The target is a bacterial VOC family protein, or possibly one domain of it, and the binder is a 73-residue minibinder. All structures and outcomes here are computed rather than measured, and may not reflect real binding.

Target sequence: MPQDAILVVDGRTLGAVRRLRAAAAPATIKGIQQPSRAEYSVELGAFSVSLAVKDIQASATFYESLGFTKHGGDIAQNRLILKNGETVLGLFQGMFERNSLTFNPGWDQNAGPLETFTDVRDLQRQLRASGADFLAEADEETTGPASFVVVDPDGNPVIVDQHV

Starting design: MTPREEFFEALVREIRETFGIEDDAEARALAKSFANSLSLTDDRMRAIARNPKAMEVMMQMLGGFLIMIDLKQ

Computed backbone of the complex, before any changes:
């Protein structure tokens, strides 16, 4: 329960919830600390979920009954991309075992460029400082497209994949 | 083989096996597009090419990549 005790020790904005705070107390024990918005604004871009499925046809039928429609992929190649509004799912059979989350800094939900975003290497440095568990790391001596993969506390892969 | 060539051929092989792609040019085009989106050193490419667990991470990343590529269509 360390994080649940609402600790605030300076700039630790993670931990789900920040505490209350005074304007004169820049980062302290609390779930929520309010440095300037620019310092804590993380813009992750597009979002999608990749599902590891055992029977892609059965899964496709299920999500279609929730209003998803095919946007891409090829079920004969064991992959299918479904959309419902802004919600994007990928179904993949036989490719990996764990479901995962993907964020694409610099892209909107249609892979169009955004004017502002958090560079993947800046976010990587932030997460490393917080002790995140990386499965893959971006080369921080580069600019432009790069990606990393972290594992959240419950073992879910989180992919941050920048294409700009 | 250079590390990049070794990595690329391993990636092509995984893509062909995973998706059942018979057209070699199609599999290589996908592998190239994906590999170009990555920022890997030579040592990393060599290590991934030779480590099945590291290649599994690549395939996980490829899944997310494919979603967004299809959305650009």

The starting design lays its fourth helix across the target's strands and neighboring loops. Binder Ile67 rests on target Ser48, Ile81, Gly90 and Phe92, binder Met68 meets target Asn104 and Trp107, and binder Gln60 hydrogen bonds to target Ser100 and the Arg98 backbone. From the first helix, binder Phe19 reaches target Gln77, Arg79 and Met95.

## Candidate 1: position 57

The mutation is valine 57 to leucine, in helix 4, where the valine touches target Leu135. The variant is predicted to roughly match the starting design as a binder, and is not kept. The longer leucine also reaches target Val149, but losses elsewhere, including binder Ser39's hydrogen bond to target Thr142, may offset this.

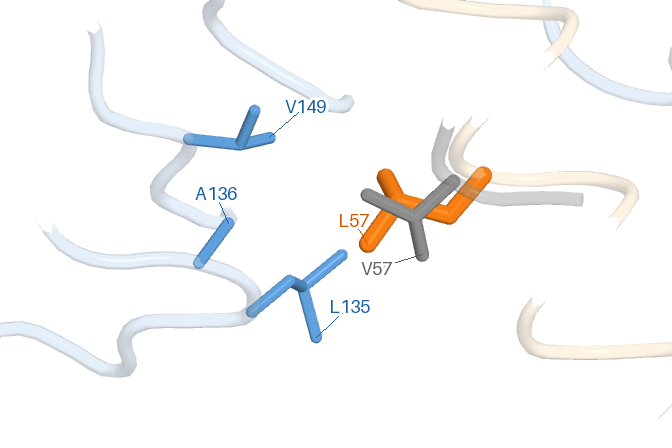
Valine 57 to leucine near target Leu135, Ala136 and Val149, with the old side chain gray, the new one orange and target residues blue. Here and below, any dashes link polar atoms that lie close in one sampled model; a bond that most other predictions lack is treated as absent in the text.

## Candidate 2: positions 63 and 65

Glycine 63 to leucine is paired with phenylalanine 65 to threonine, both in helix 4. The glycine grazes target Ser50, Phe92, Met95 and Phe96, while the phenylalanine lies against target His163. In predicted binding, this is a large step backward from the starting design. The binder can no longer be placed reliably. Leucine may not fit where glycine does, although losing the aromatic ring could also matter.

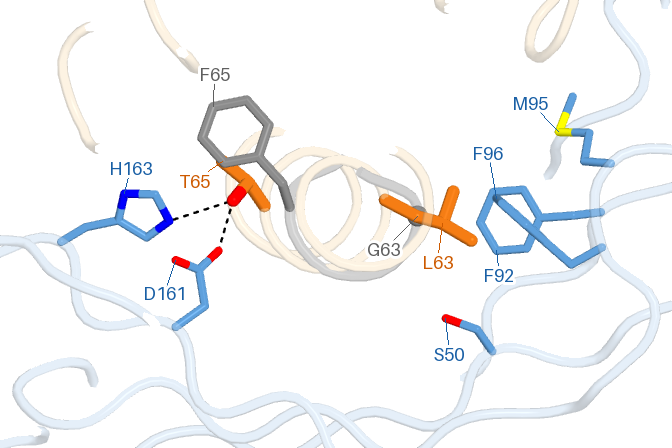
Glycine 63 to leucine and phenylalanine 65 to threonine, with target Ser50, Phe92, Met95, Phe96 and His163.

## Candidate 3: positions 63 and 68

Glycine 63 to phenylalanine alters the same close approach, and methionine 68 to tyrosine replaces a helix 4 contact with target Asn104 and Trp107. The expected affinity trails far behind that of the starting design. Again no dependable complex emerges. Crowding at position 63 would fit both this result and the previous one, but neither tests that position alone.

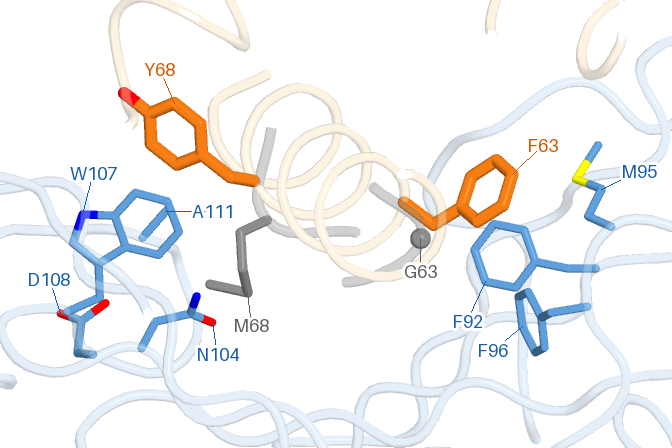
Glycine 63 to phenylalanine and methionine 68 to tyrosine, with target Phe92, Met95, Phe96, Asn104 and Trp107.

## Candidate 4: positions 64 and 71

Helix 4 receives glycine 64 to glutamine and leucine 71 to glutamine. The glycine lightly touches target Ser50 and Thr102, and the leucine sits against target His71, Lys83 and Val88. Placed in the starting design, the pair shifts predicted binding unfavorably.

Binder Gln64 hydrogen bonds to target Ser50 and Thr102 and touches Phe92, while binder Gln71 bonds to the target's His71 backbone. The binder also moves. The new bonds probably do not repay that displacement and the lost leucine packing.

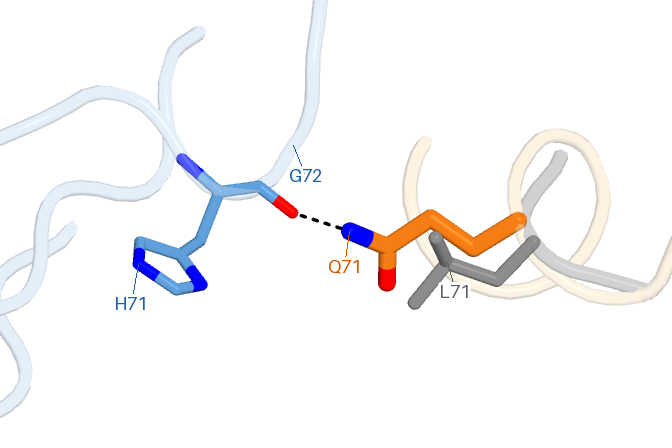
Leucine 71 to glutamine near target His71 and Gly72, with the old binder overlaid on the new pose.

## Candidate 5: position 66

Leucine 66 to aspartate puts a charge where helix 4 meets target Arg79 and Phe92. In the model, this variant seems to bind less strongly than the starting design. Aspartate keeps both neighbors and forms a salt bridge with Arg79. Stripping water from a carboxylate beside an aromatic ring may cost more than the bridge returns.

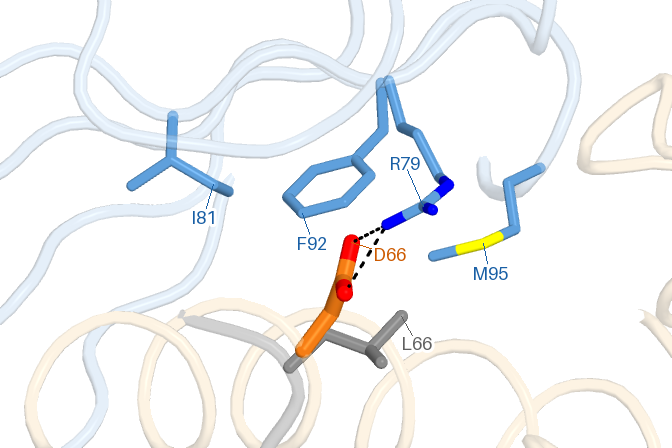
Leucine 66 to aspartate among target Arg79, Ile81, Phe92 and Met95.

## Candidate 6: positions 61 and 70

This candidate combines methionine 61 to glutamine with aspartate 70 to glutamate, in helix 4. The methionine touches target Val149, while the aspartate contacts target Gly72 and Ile81 and hydrogen bonds with His71 and Gly73. Together the mutations are predicted to make the binder stickier toward the target, and both are carried forward.

Binder Gln61 retains the Val149 contact and adds a hydrogen bond to target Ser147. Binder Glu70 keeps most of the aspartate's contacts but loses the Gly73 bond. Glutamine plausibly suits a patch that is part polar and part nonpolar, though neither mutation can be credited alone.

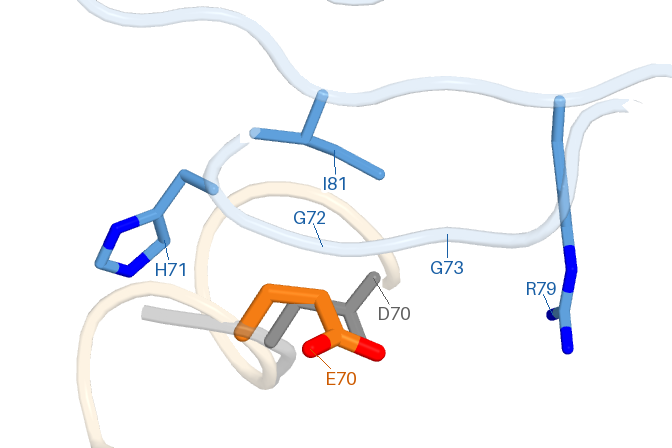
Aspartate 70 to glutamate beside target His71, Gly72, Gly73, Arg79 and Ile81.

## Candidate 7: positions 64 and 68

The mutations are glycine 64 to leucine, facing target Ser50 and Thr102, and methionine 68 to histidine, where the methionine now contacts target Ala46, Asn104, Trp107 and Ala111. If they are made, the best design so far is expected to remain much the better binder. The variant has no trustworthy placement. Leucine may crowd the target's strands, and histidine may fit less readily than flexible methionine.

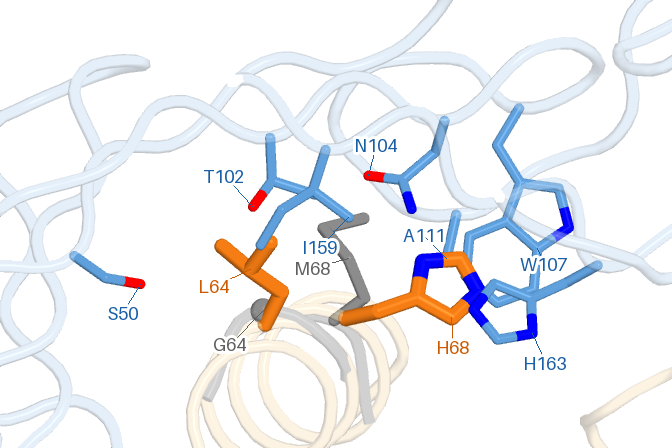
Glycine 64 to leucine and methionine 68 to histidine, overlaid on the earlier pose near target Ser50, Thr102, Asn104 and Trp107.

## Candidate 8: positions 39 and 44

Serine 39 to glycine trims a loop residue touching target Ala146, and arginine 44 to serine shortens a helix 3 residue touching target Val8. For predicted binding, this is neither a clear gain nor a clear loss, and the best design so far stands. Binder Gly39 only skims target Asp139, Thr142 and Pro145, and binder Ser44 has no lasting partner. The original side chains probably contribute little.

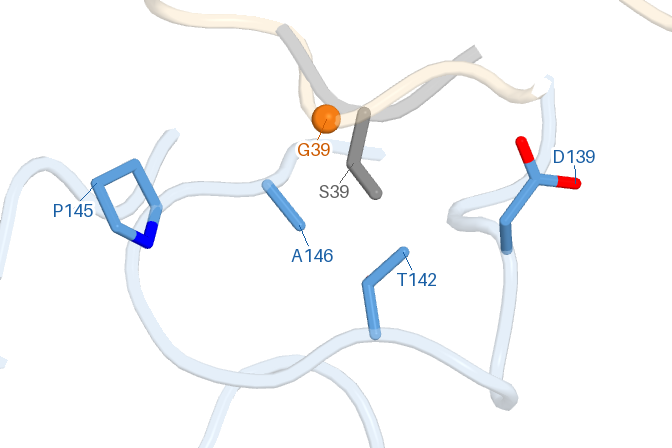
Serine 39 to glycine near target Asp139, Thr142, Pro145 and Ala146.

## Candidate 9: position 59

Methionine 59 to tyrosine changes a helix 4 residue that leans on target Met95. The computed affinity exceeds that of the best design so far, and the mutation is kept.

The tyrosine itself only brushes target Met95 and Phe96, but the binder shifts. Binder Phe19 exchanges its packing against target Gln77 and Arg79 for a backbone hydrogen bond to Arg79 and contact with Phe92. Binder Ile21 also reaches Arg79. The benefit may therefore come indirectly, from reseating helix 1 and the following loop.

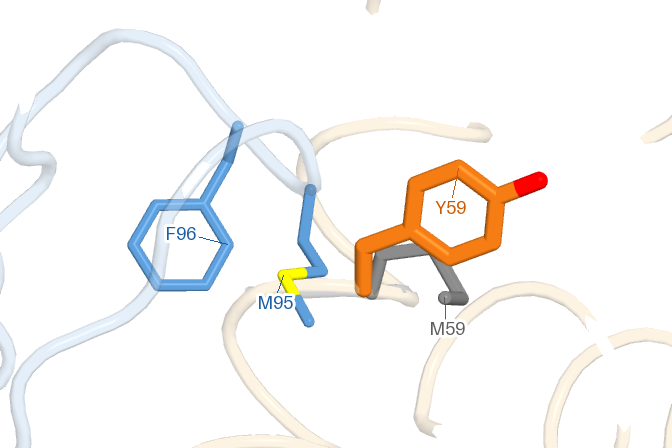
Methionine 59 to tyrosine beside target Met95 and Phe96.

## Candidate 10: position 59

Tyrosine 59 to isoleucine replaces the ring near target Met95 and Phe96 with a branched aliphatic group. In the best design so far, it shifts modelled binding unfavorably. Isoleucine touches the same residues just as lightly, so local contacts do not explain the difference. The cause may be the loss of backbone hydrogen bonds from binder Phe19 to target Arg79 and from binder Ser37 to target Ser147.

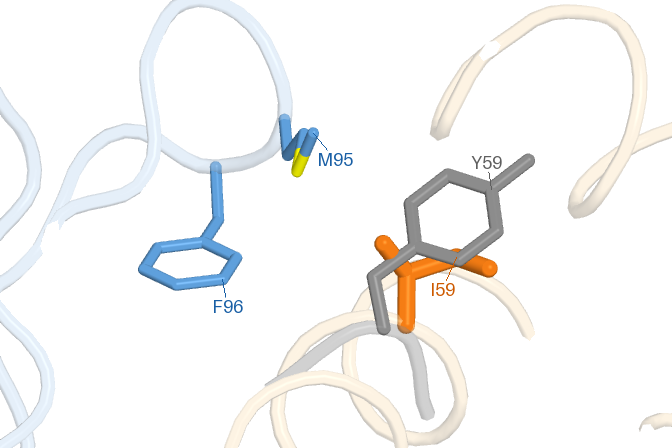
Tyrosine 59 to isoleucine beside target Met95 and Phe96.

## Candidate 11: position 68

Methionine 68 to glutamine alters a side chain now nestled among target Ala46, Trp107, Gln109 and Ala111. This variant is predicted to bind far less strongly than the best design so far. Glutamine stays against Trp107 and hydrogen bonds to target Asn104, but leaves the other neighbors. The site seems to prefer a flexible nonpolar chain, which is also consistent with the candidates carrying tyrosine or histidine here.

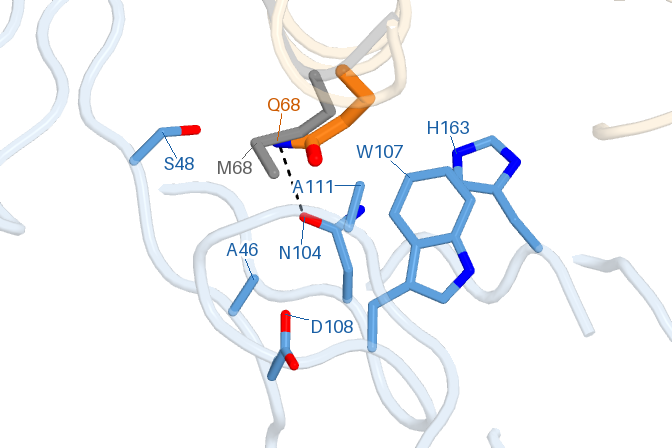
Methionine 68 to glutamine among target Ala46, Asn104, Trp107 and Ala111.

## Candidate 12: position 21

Isoleucine 21 to leucine moves a branch point in the loop residue that rests on target Arg79. In the prediction, it leaves the binder much less sticky than the best design so far. Leucine contacts target Gln77 instead, and binder Phe19 loses its bond to Arg79 and its contact with target Phe92. Isoleucine's particular shape may hold this edge of the interface in place.

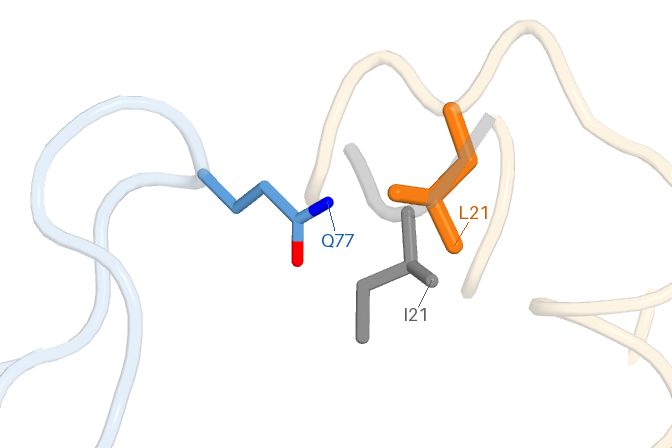
Isoleucine 21 to leucine near target Gln77, with the old binder overlaid on the new pose.

## Candidate 13: position 59

Tyrosine 59 to leucine removes the ring that skims target Met95 and Phe96. If this mutation goes ahead, the best design so far is expected to remain the better binder. Leucine settles against Met95, but binder Phe19 returns to its earlier contacts and binder Ile21 leaves target Arg79. This appears to undo the arrangement that came with tyrosine.

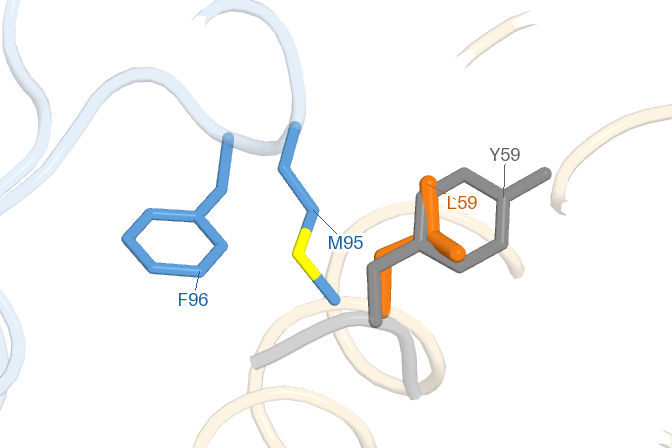
Tyrosine 59 to leucine beside target Met95 and Phe96.

## Candidate 14: position 59

Tyrosine 59 to tryptophan enlarges the ring next to target Met95 and Phe96. In computed binding, it is a large step backward from the best design so far. Tryptophan presses more closely on both residues, yet binder Ile21 loses target Arg79, and binder Ser37 loses target Ala146 and Ser147. Tyrosine's shape may seat the whole binder better than either a larger ring or an aliphatic chain.

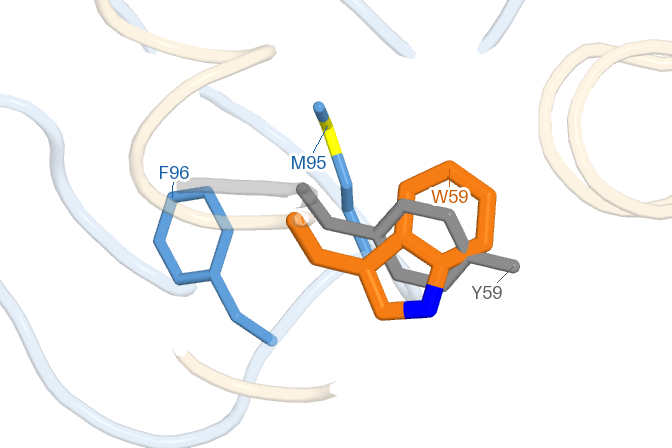
Tyrosine 59 to tryptophan beside target Met95 and Phe96.

## Candidate 15: positions 65 and 70

Phenylalanine 65 to glutamine accompanies glutamate 70 to arginine. The phenylalanine touches target His163, while the glutamate now contacts target Gly72 and Ile81, bonds to the Gly73 backbone and forms a salt bridge with Arg79. Predicted affinity falls far short of that of the best design so far. No reliable binding arrangement is found. Repulsion from target Arg79 is a plausible cause, but cannot be separated from the loss of aromatic packing.

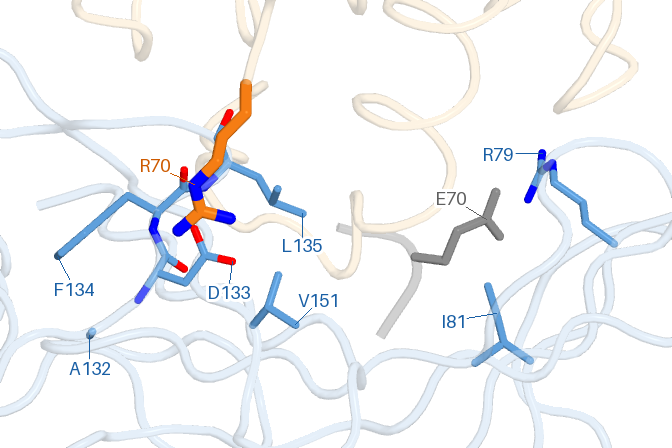
Glutamate 70 to arginine, overlaid on the earlier pose, with target residues including Arg79 and Ile81.

## Candidate 16: position 56

Glutamate 56 to aspartate shortens a helix 4 residue that lies on target Phe96 and hydrogen bonds to the Glu97 backbone. Introduced into the best design so far, it shifts predicted binding unfavorably. Aspartate makes no persistent contact with the target. Because the charge is unchanged, reach is probably what matters.

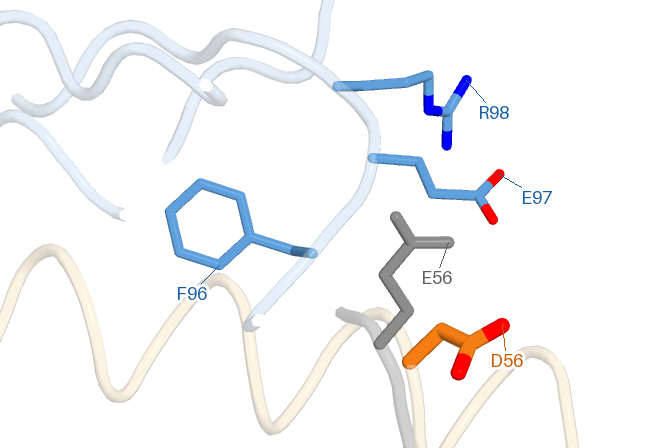
Glutamate 56 to aspartate near target Phe96, Glu97 and Arg98.

## Candidate 17: position 57

Valine 57 to leucine recurs, with the valine now touching both target Leu135 and Val149. In the model, the variant seems to bind more strongly than the best design so far, and it is kept. Leucine has the same partners, while binder Arg44 loses a hydrogen bond to the target's Glu137 backbone, so the contacts do not explain the gain. Since this mutation is about neutral in the starting design, its value probably depends on the intervening changes.

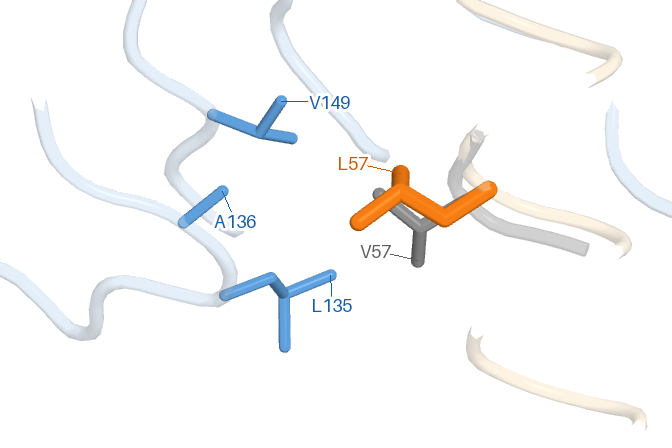
Valine 57 to leucine beside target Leu135, Ala136 and Val149.

## The final design and what the target favors

The best design overall is candidate 17: MTPREEFFEALVREIRETFGIEDDAEARALAKSFANSLSLTDDRMRAIARNPKAMELMYQQLGGFLIMIELKQ

It carries valine 57 to leucine, methionine 59 to tyrosine, methionine 61 to glutamine and aspartate 70 to glutamate. It is predicted to bind far better than the starting design, and its interface is modelled with confidence.

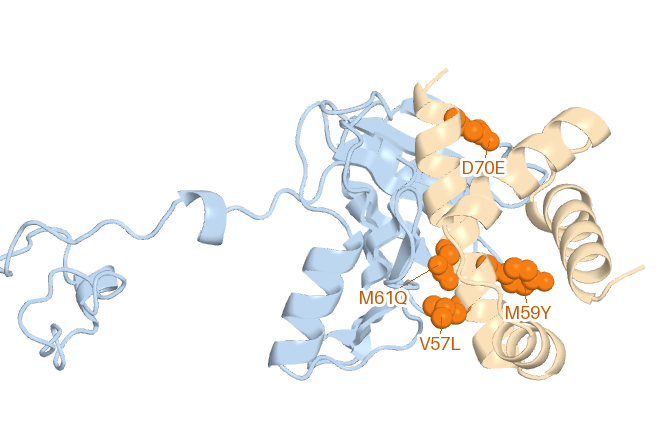
The final complex, with the target pale blue, the binder pale orange and side chains that differ from the start as orange spheres.

The predictions favor a closely seated helix with a largely nonpolar face. Binder Leu57 covers target Leu135 and Val149, binder Phe65 and Met68 meet target Trp107, and binder Ile67 and Leu71 gather around target Ile81. Glycine appears safest at binder positions 63 and 64, although larger residues there are tested only alongside other mutations.

Polar side chains appear to be favored where they can reach a partner. Binder Glu56 and Gln60 bond to the target backbone at Glu97 and Arg98, binder Gln61 bonds to target Ser147, and binder Glu70 pairs with target Arg79. Tyrosine is preferred at binder position 59 and isoleucine at 21, probably because they support the pose in which binder Phe19 and Ser37 make backbone hydrogen bonds to target Arg79 and Ser147.

The predictions argue against aspartate at binder positions 56 or 66, a polar replacement for Met68 and, less certainly, polar residues at 65 or 71 or a positive charge at 70. They favor preserving the fit of the whole binder over adding a local bond or contact at its expense.